The target is a bacterial sulfurtransferase, a member of a family of enzymes that transfer sulfur between molecules. The binder is a nanobody of 121 residues, numbered sequentially along its chain, not by an antibody scheme.

Target sequence: MSDTMTPEELEQKLKGGNPPQVLDVRRKTDRESDPAMIPGAEWKDPEQVGEWGAALGSREVVVYCARGGSVSRSVQENLRQKNIDAKFIEGGLEAWKRSGRSVEKP

Starting nanobody: QVQLVESGGGLVQAGGSLRLSCAASGFTFKVYATRWYRQAPGKEREWVAAINSDDGKTYYADSVKGRFTISRDNAKNTVYLQMNSLKPEDTAVYYCNVAYADSLGRLRFYWGQGTQVTVSA

The site on the target comprises helical residues E11, L14 and K15, the loop from G16 to P19, and further loop segments at P39 and G40, G57 to R59, and G100 to E104. Every structure and outcome here is a computed prediction, and no binding has been measured. Each trial makes one or more replacements in the parent sequence, meaning the best design so far.

Trial 1 combines R35Y in CDR1 with L107F in CDR3. In simulations of the complex, the variant binds about as favorably as the parent sequence. The binder's R35 hydrogen-bonds to the backbone of target L14 and G16, whereas tyrosine keeps only the L14 bond and lies against target G17 and P19. F107 covers target E11, L14 and K15 as leucine does, but loses a backbone hydrogen bond to target S102. Elsewhere, binder W111 gains a bond to target E104 while bonds to target G17 disappear. Gains and losses seem to cancel, and the parent stays.

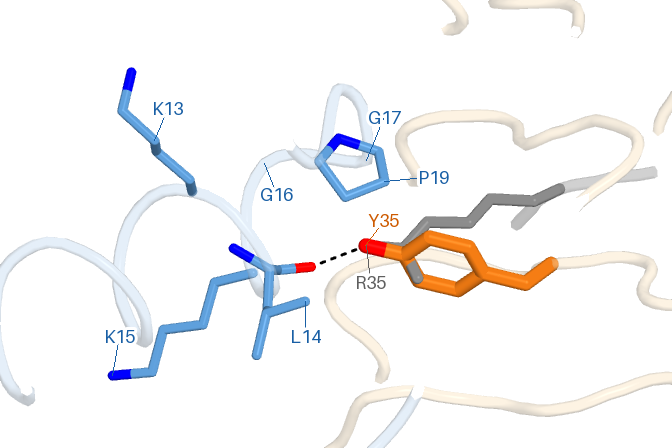
R35Y beside target L14, G16, G17 and P19, with the old side chain gray, the new one orange and target residues blue. Only one of the repeated predictions is pictured each time, with dashes for its possible hydrogen bonds; some don't hold up in repeat predictions, and the text doesn't count them.

Trial 2 pairs R106G with L107F in CDR3. Carrying these replacements, the complex appears less stable than with the parent sequence. The binder's R106 only grazes target G100, and glycine only grazes target E11. F107 reaches target W96 but again lacks the bond to S102. That loss, or a loop loosened by glycine, could be responsible, and neither replacement is kept.

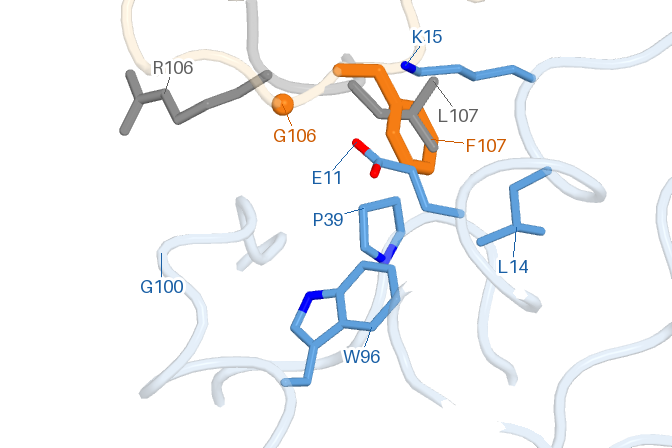
R106G and L107F with target E11, L14, K15, W96 and G100.

Trial 3 makes N52S and Y59F in CDR2. Relative to the parent sequence, the variant probably binds far worse, and it has no reliable predicted placement. In the parent, binder N52 hydrogen-bonds to the backbone of target G17, and binder Y59 rests on target G17 and N18. Serine may be too short to make that bond, and phenylalanine lacks tyrosine's hydroxyl, but their effects cannot be separated. Both are dropped.

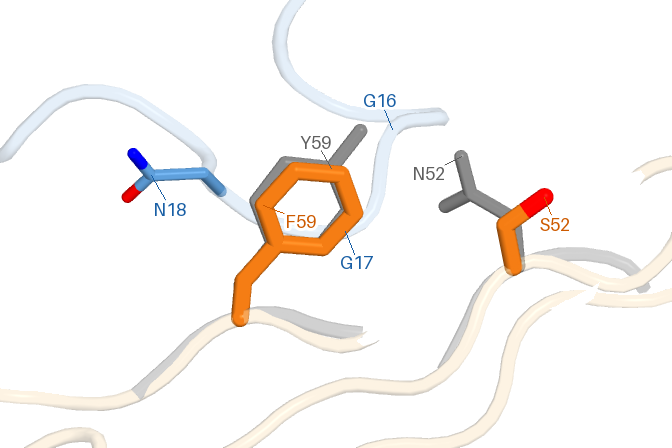
N52S and Y59F laid onto the parent's pose, near target G16, G17 and N18.

Trial 4 introduces R106K and F109R in CDR3. Computationally, this binder compares favorably with the parent sequence. K106 hydrogen-bonds to the backbone of target G100, which arginine merely brushes. F109 lies against target L14, P39 and G40, while its replacement R109 keeps the P39 contact and forms a salt bridge with target E104. Arginine plausibly suits this spot because its long stem can pack while its charged tip reaches the acid. The pair enters the parent sequence.

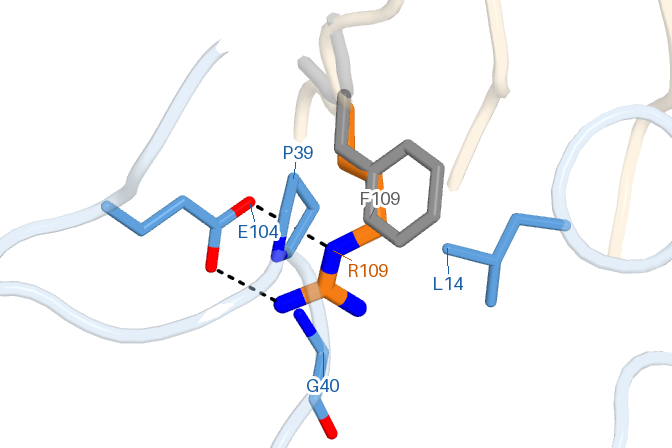
F109R with target L14, P39, G40 and E104.

Trial 5 is A33S in CDR1. Taken alone, this replacement may well make the binder hold the target more tightly than the parent sequence does. Alanine hardly meets the target, but serine hydrogen-bonds to the backbone of target K15 and G16 and sits against G16. Binder A99 and L107 also gain contact with target K15, although binder R35 leaves target P19. A small hydroxyl seems well matched to exposed backbone at close range, and S33 is carried forward.

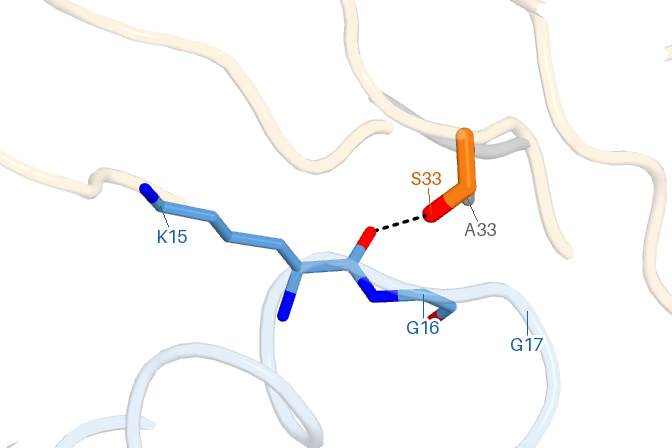
A33S beside target K15, G16 and G17.

Trial 6 concerns Y59S in CDR2, and predicted binding holds at about the level of the parent sequence. The tyrosine's packing on target G17 and N18 gives way to a faint touch on N18, while binder R35 gains contact with target G17 and P19. The ring thus appears dispensable here, perhaps because R35 compensates. The parent is unchanged.

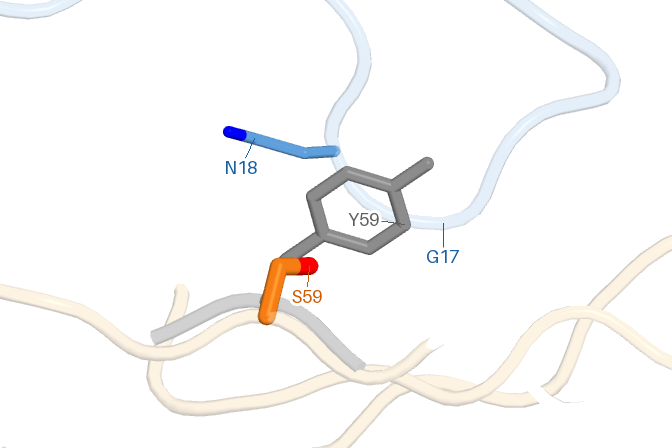
Y59S beside target G17 and N18.

Trial 7 combines Y32K and R35K in CDR1. In simulations, the variant binds far less favorably than the parent sequence and finds no dependable position. Binder Y32 normally lies against target K15, so a lysine there would bring like charges together. At binder position 35, lysine keeps the charge but lacks the broad head with which arginine bonds to the backbone of target L14 and G16. Either could matter, and both are discarded.

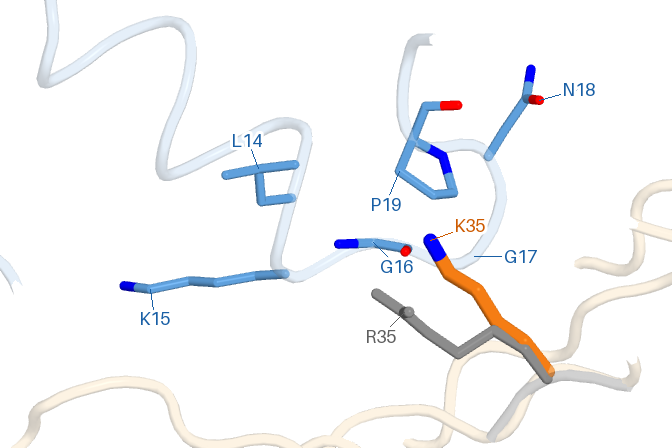
R35K laid onto the parent's pose, near target L14, K15, G16 and P19.

Trial 8 is N52A in CDR2. With it, the complex appears less stable than with the parent sequence. Alanine cannot make asparagine's hydrogen bond to target G17 and scarcely reaches that residue. Binder S33 also loses its packing on target G16, and binder A99 and L107 lose theirs on target K15. In this background the bond seems to steady the neighboring contacts, and N52 stays.

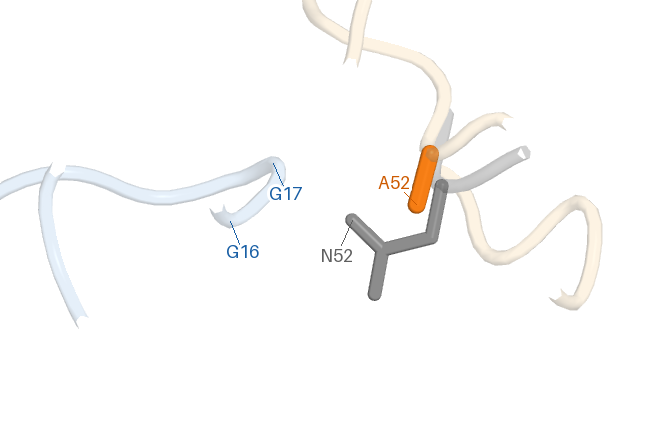
N52A beside target G16 and G17.

Trial 9 pairs A50I in CDR2 with L107T in CDR3. Relative to the parent sequence, it probably binds far worse, with no trustworthy arrangement of the complex. Binder A50 sits directly against target G17, where isoleucine may not fit. Threonine offers less nonpolar surface than binder L107 presents to target L14 and K15. Crowding and lost packing are both plausible, and the parent stands.

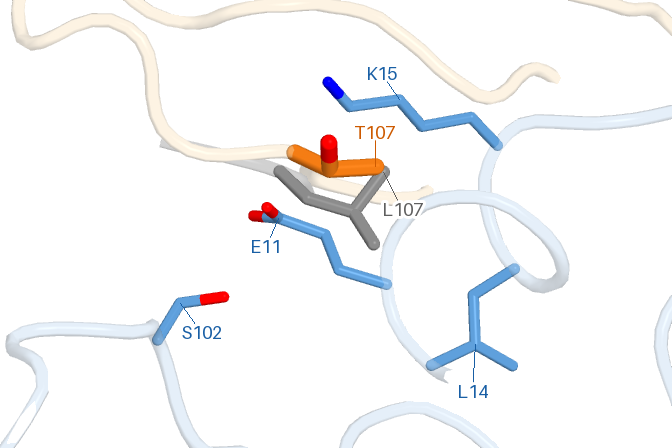
L107T laid onto the parent's pose, near target E11, L14, K15 and S102.

Trial 10 brings N52A and Y59S together. Computationally, the binder carrying both is favored over the parent sequence. A52 gives up the bond to target G17 and settles against target G16. S59 still touches target N18, as tyrosine does, but now hydrogen-bonds to the G17 backbone, including a bond from its own backbone. Binder A50 gains contact with target P19, and binder D62 bonds to the backbone of target S58. In exchange, binder S33 loses its hold on target K15 and G16, and binder R35 its bond to G16.

Separately, these replacements are neutral or harmful, so the benefit belongs to the combination. A reasonable inference is that two small side chains let the target loop nestle closer, with position 59 taking over the bonding to G17. Both join the parent sequence.

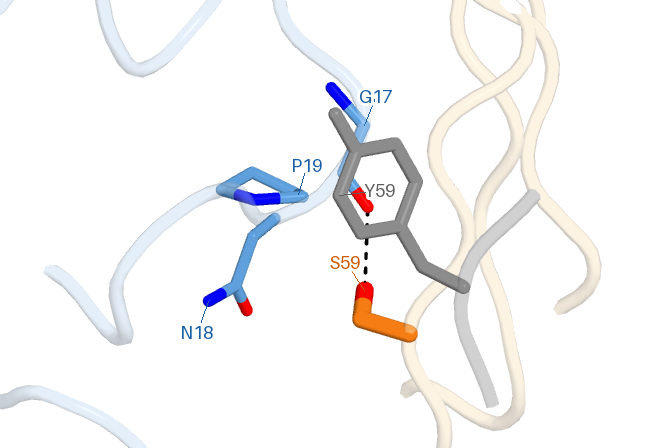
Y59S beside target G17, N18 and P19.

Trial 11 makes S33K in CDR1 and A52Q in CDR2. This variant may well bind far less tightly than the parent sequence, and no convincing complex emerges. Binder S33 lies just off target L14 to G16, and binder A52 rests on G16. Longer side chains probably crowd this loop, and lysine adds positive charge near target K15. Neither is retained.

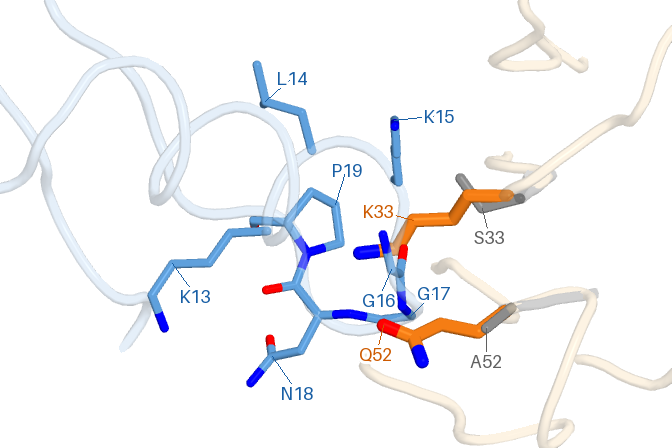
S33K and A52Q laid onto the parent's pose, along target L14 to P19.

Trial 12 concerns L104S in the binder's CDR3, and predicted binding is about equal to that of the parent sequence. Neither leucine nor serine makes lasting contact with the target, which fits the indifference. The parent keeps leucine.

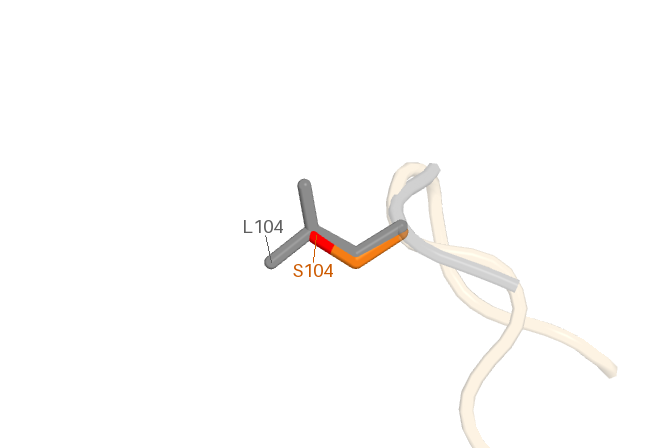
L104S, with no target residue close enough to be drawn.

Trial 13 is T34I in CDR1. In simulations, the variant binds far less favorably than the parent sequence and cannot be placed with confidence. Binder T34 has no persistent target contact, so contacts do not explain the result. It lies between binder S33 and R35, and may help shape that stretch. Threonine stays.

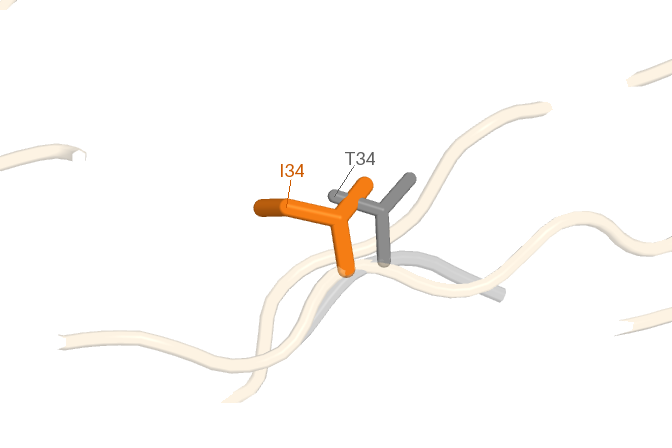
T34I, with no target residue close enough to be drawn.

Trial 14 couples T34I with D54E in CDR2. Carrying both, the complex appears far less stable than with the parent sequence, and its geometry is uncertain. Neither original residue steadily touches the target. T34I alone suffices for such a loss, so little is learned about D54E, and both are dropped.

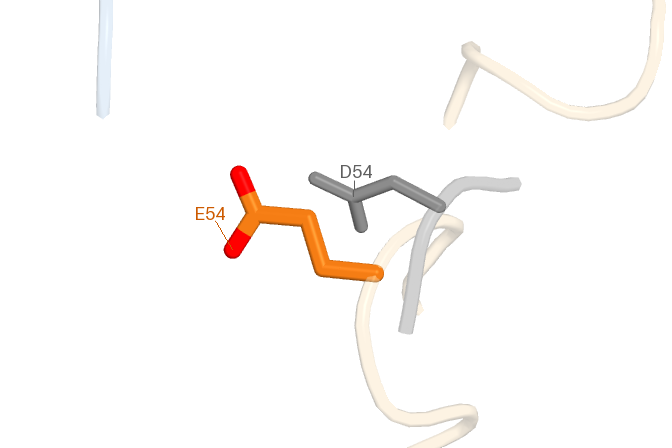
D54E, with no target residue close enough to be drawn.

Trial 15 couples V31I with T34I in CDR1. Relative to the parent sequence, this variant probably binds far worse, again without a dependable placement. Binder V31 also lacks regular target contact. V31I fails to rescue T34I, but its own effect is unknown, and the parent remains.

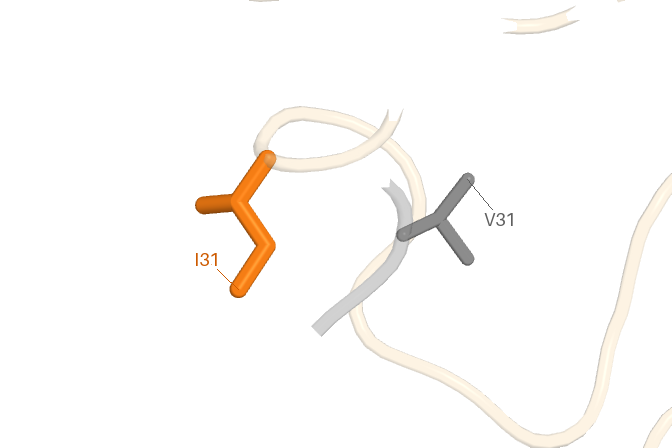
V31I laid onto the parent's pose, with no target residue close enough to be drawn.

Trial 16 makes S59E in CDR2 and R108G in CDR3. Computationally, this binder compares very unfavorably with the parent sequence. Glutamate loses serine's bonds to target G17 and only skims G17 and N18, while glycine loses arginine's packing on target S102. The binder shifts, breaking its contacts from A50 to target P19 and from D62 to target S58. New contacts from binder R35 to target G16 and binder W47 to target N18 apparently cannot compensate. Either replacement could drive the shift, and neither is kept.

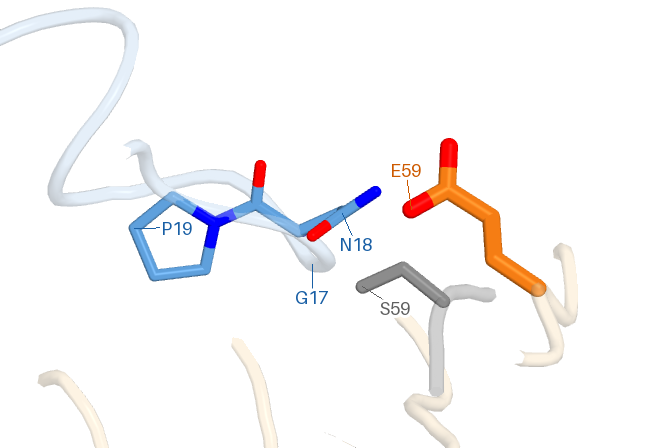
S59E beside target G17, N18 and P19.

Trial 17 is the reversion K106R in CDR3. On its own, it may well bind as tightly as the parent sequence. Lysine's bond to the backbone of target G100 gives way to light touches on target G100 and S102. That bond therefore seems to matter little, which suggests that F109R supplies most of the gain in trial 4, although the background differs. K106 stays.

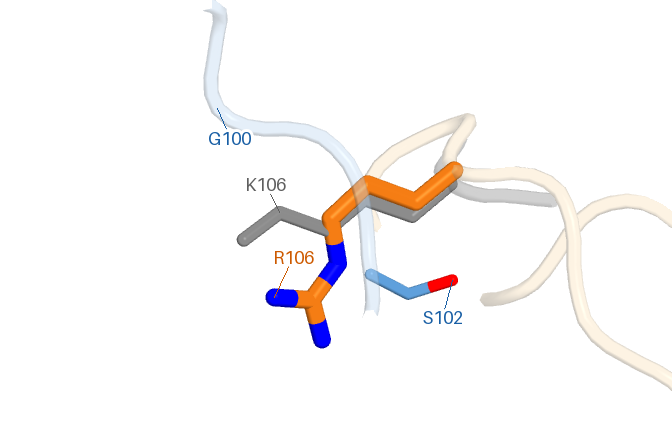
K106R beside target G100 and S102.

Trial 18 concerns Y32M in CDR1 with R109Y in CDR3, and predicted binding worsens against the parent sequence. Methionine packs on target K15 as tyrosine does. Y109 lies against target P39 and G40 but forfeits the salt bridge to target E104. Binder S33 regains contact with target K15 and G16, and binder L107 reaches target E11. The missing salt bridge is the likelier cause, though Y32M may contribute, and both are rejected.

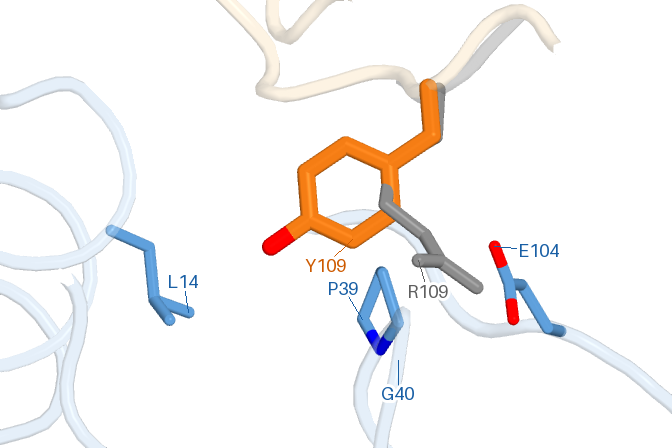
R109Y with target L14, P39, G40 and E104.

The best design overall comes from trial 10 and carries A33S, N52A, Y59S, R106K and F109R. It is predicted to bind far better than the starting nanobody, with a confidently modelled interface.

Final nanobody: QVQLVESGGGLVQAGGSLRLSCAASGFTFKVYSTRWYRQAPGKEREWVAAIASDDGKTSYADSVKGRFTISRDNAKNTVYLQMNSLKPEDTAVYYCNVAYADSLGKLRRYWGQGTQVTVSA

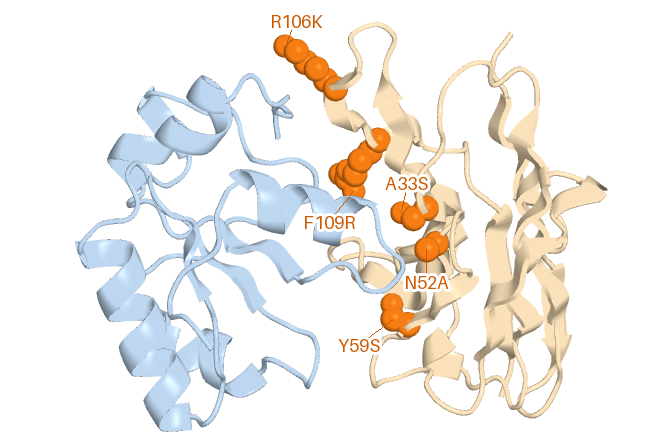
The whole final complex, with the target pale blue, the binder pale orange and the side chains that differ from the start as orange spheres.

Against this target, the predictions favor a close fit and backbone hydrogen bonds along the stretch from L14 to P19. On the binder, that means small side chains at 33, 50, 52 and 59, with A52 favored only alongside S59, which bonds to target G17. Binder R35 bonds to the backbone of target L14, Y32 packs on target K15, and framework W47 and D62 extend the interface to target P19, R59 and S58. In CDR3, the predictions favor leucine at 107, packing on target L14 and bonding through its backbone to target S102, and arginine at 109 opposite target E104. Binder R108 also rests on S102, while 104 and 106 tolerate the single replacements tried.

The predictions disfavor isoleucine at binder position 34 and removing N52's hydrogen bond with nothing to take its place. With less certainty, since these come in pairs, they also disfavor added bulk at 33, 50 or 52, lysine near target K15, glutamate at 59, glycine at 106 or 108, and giving up the salt bridge to target E104.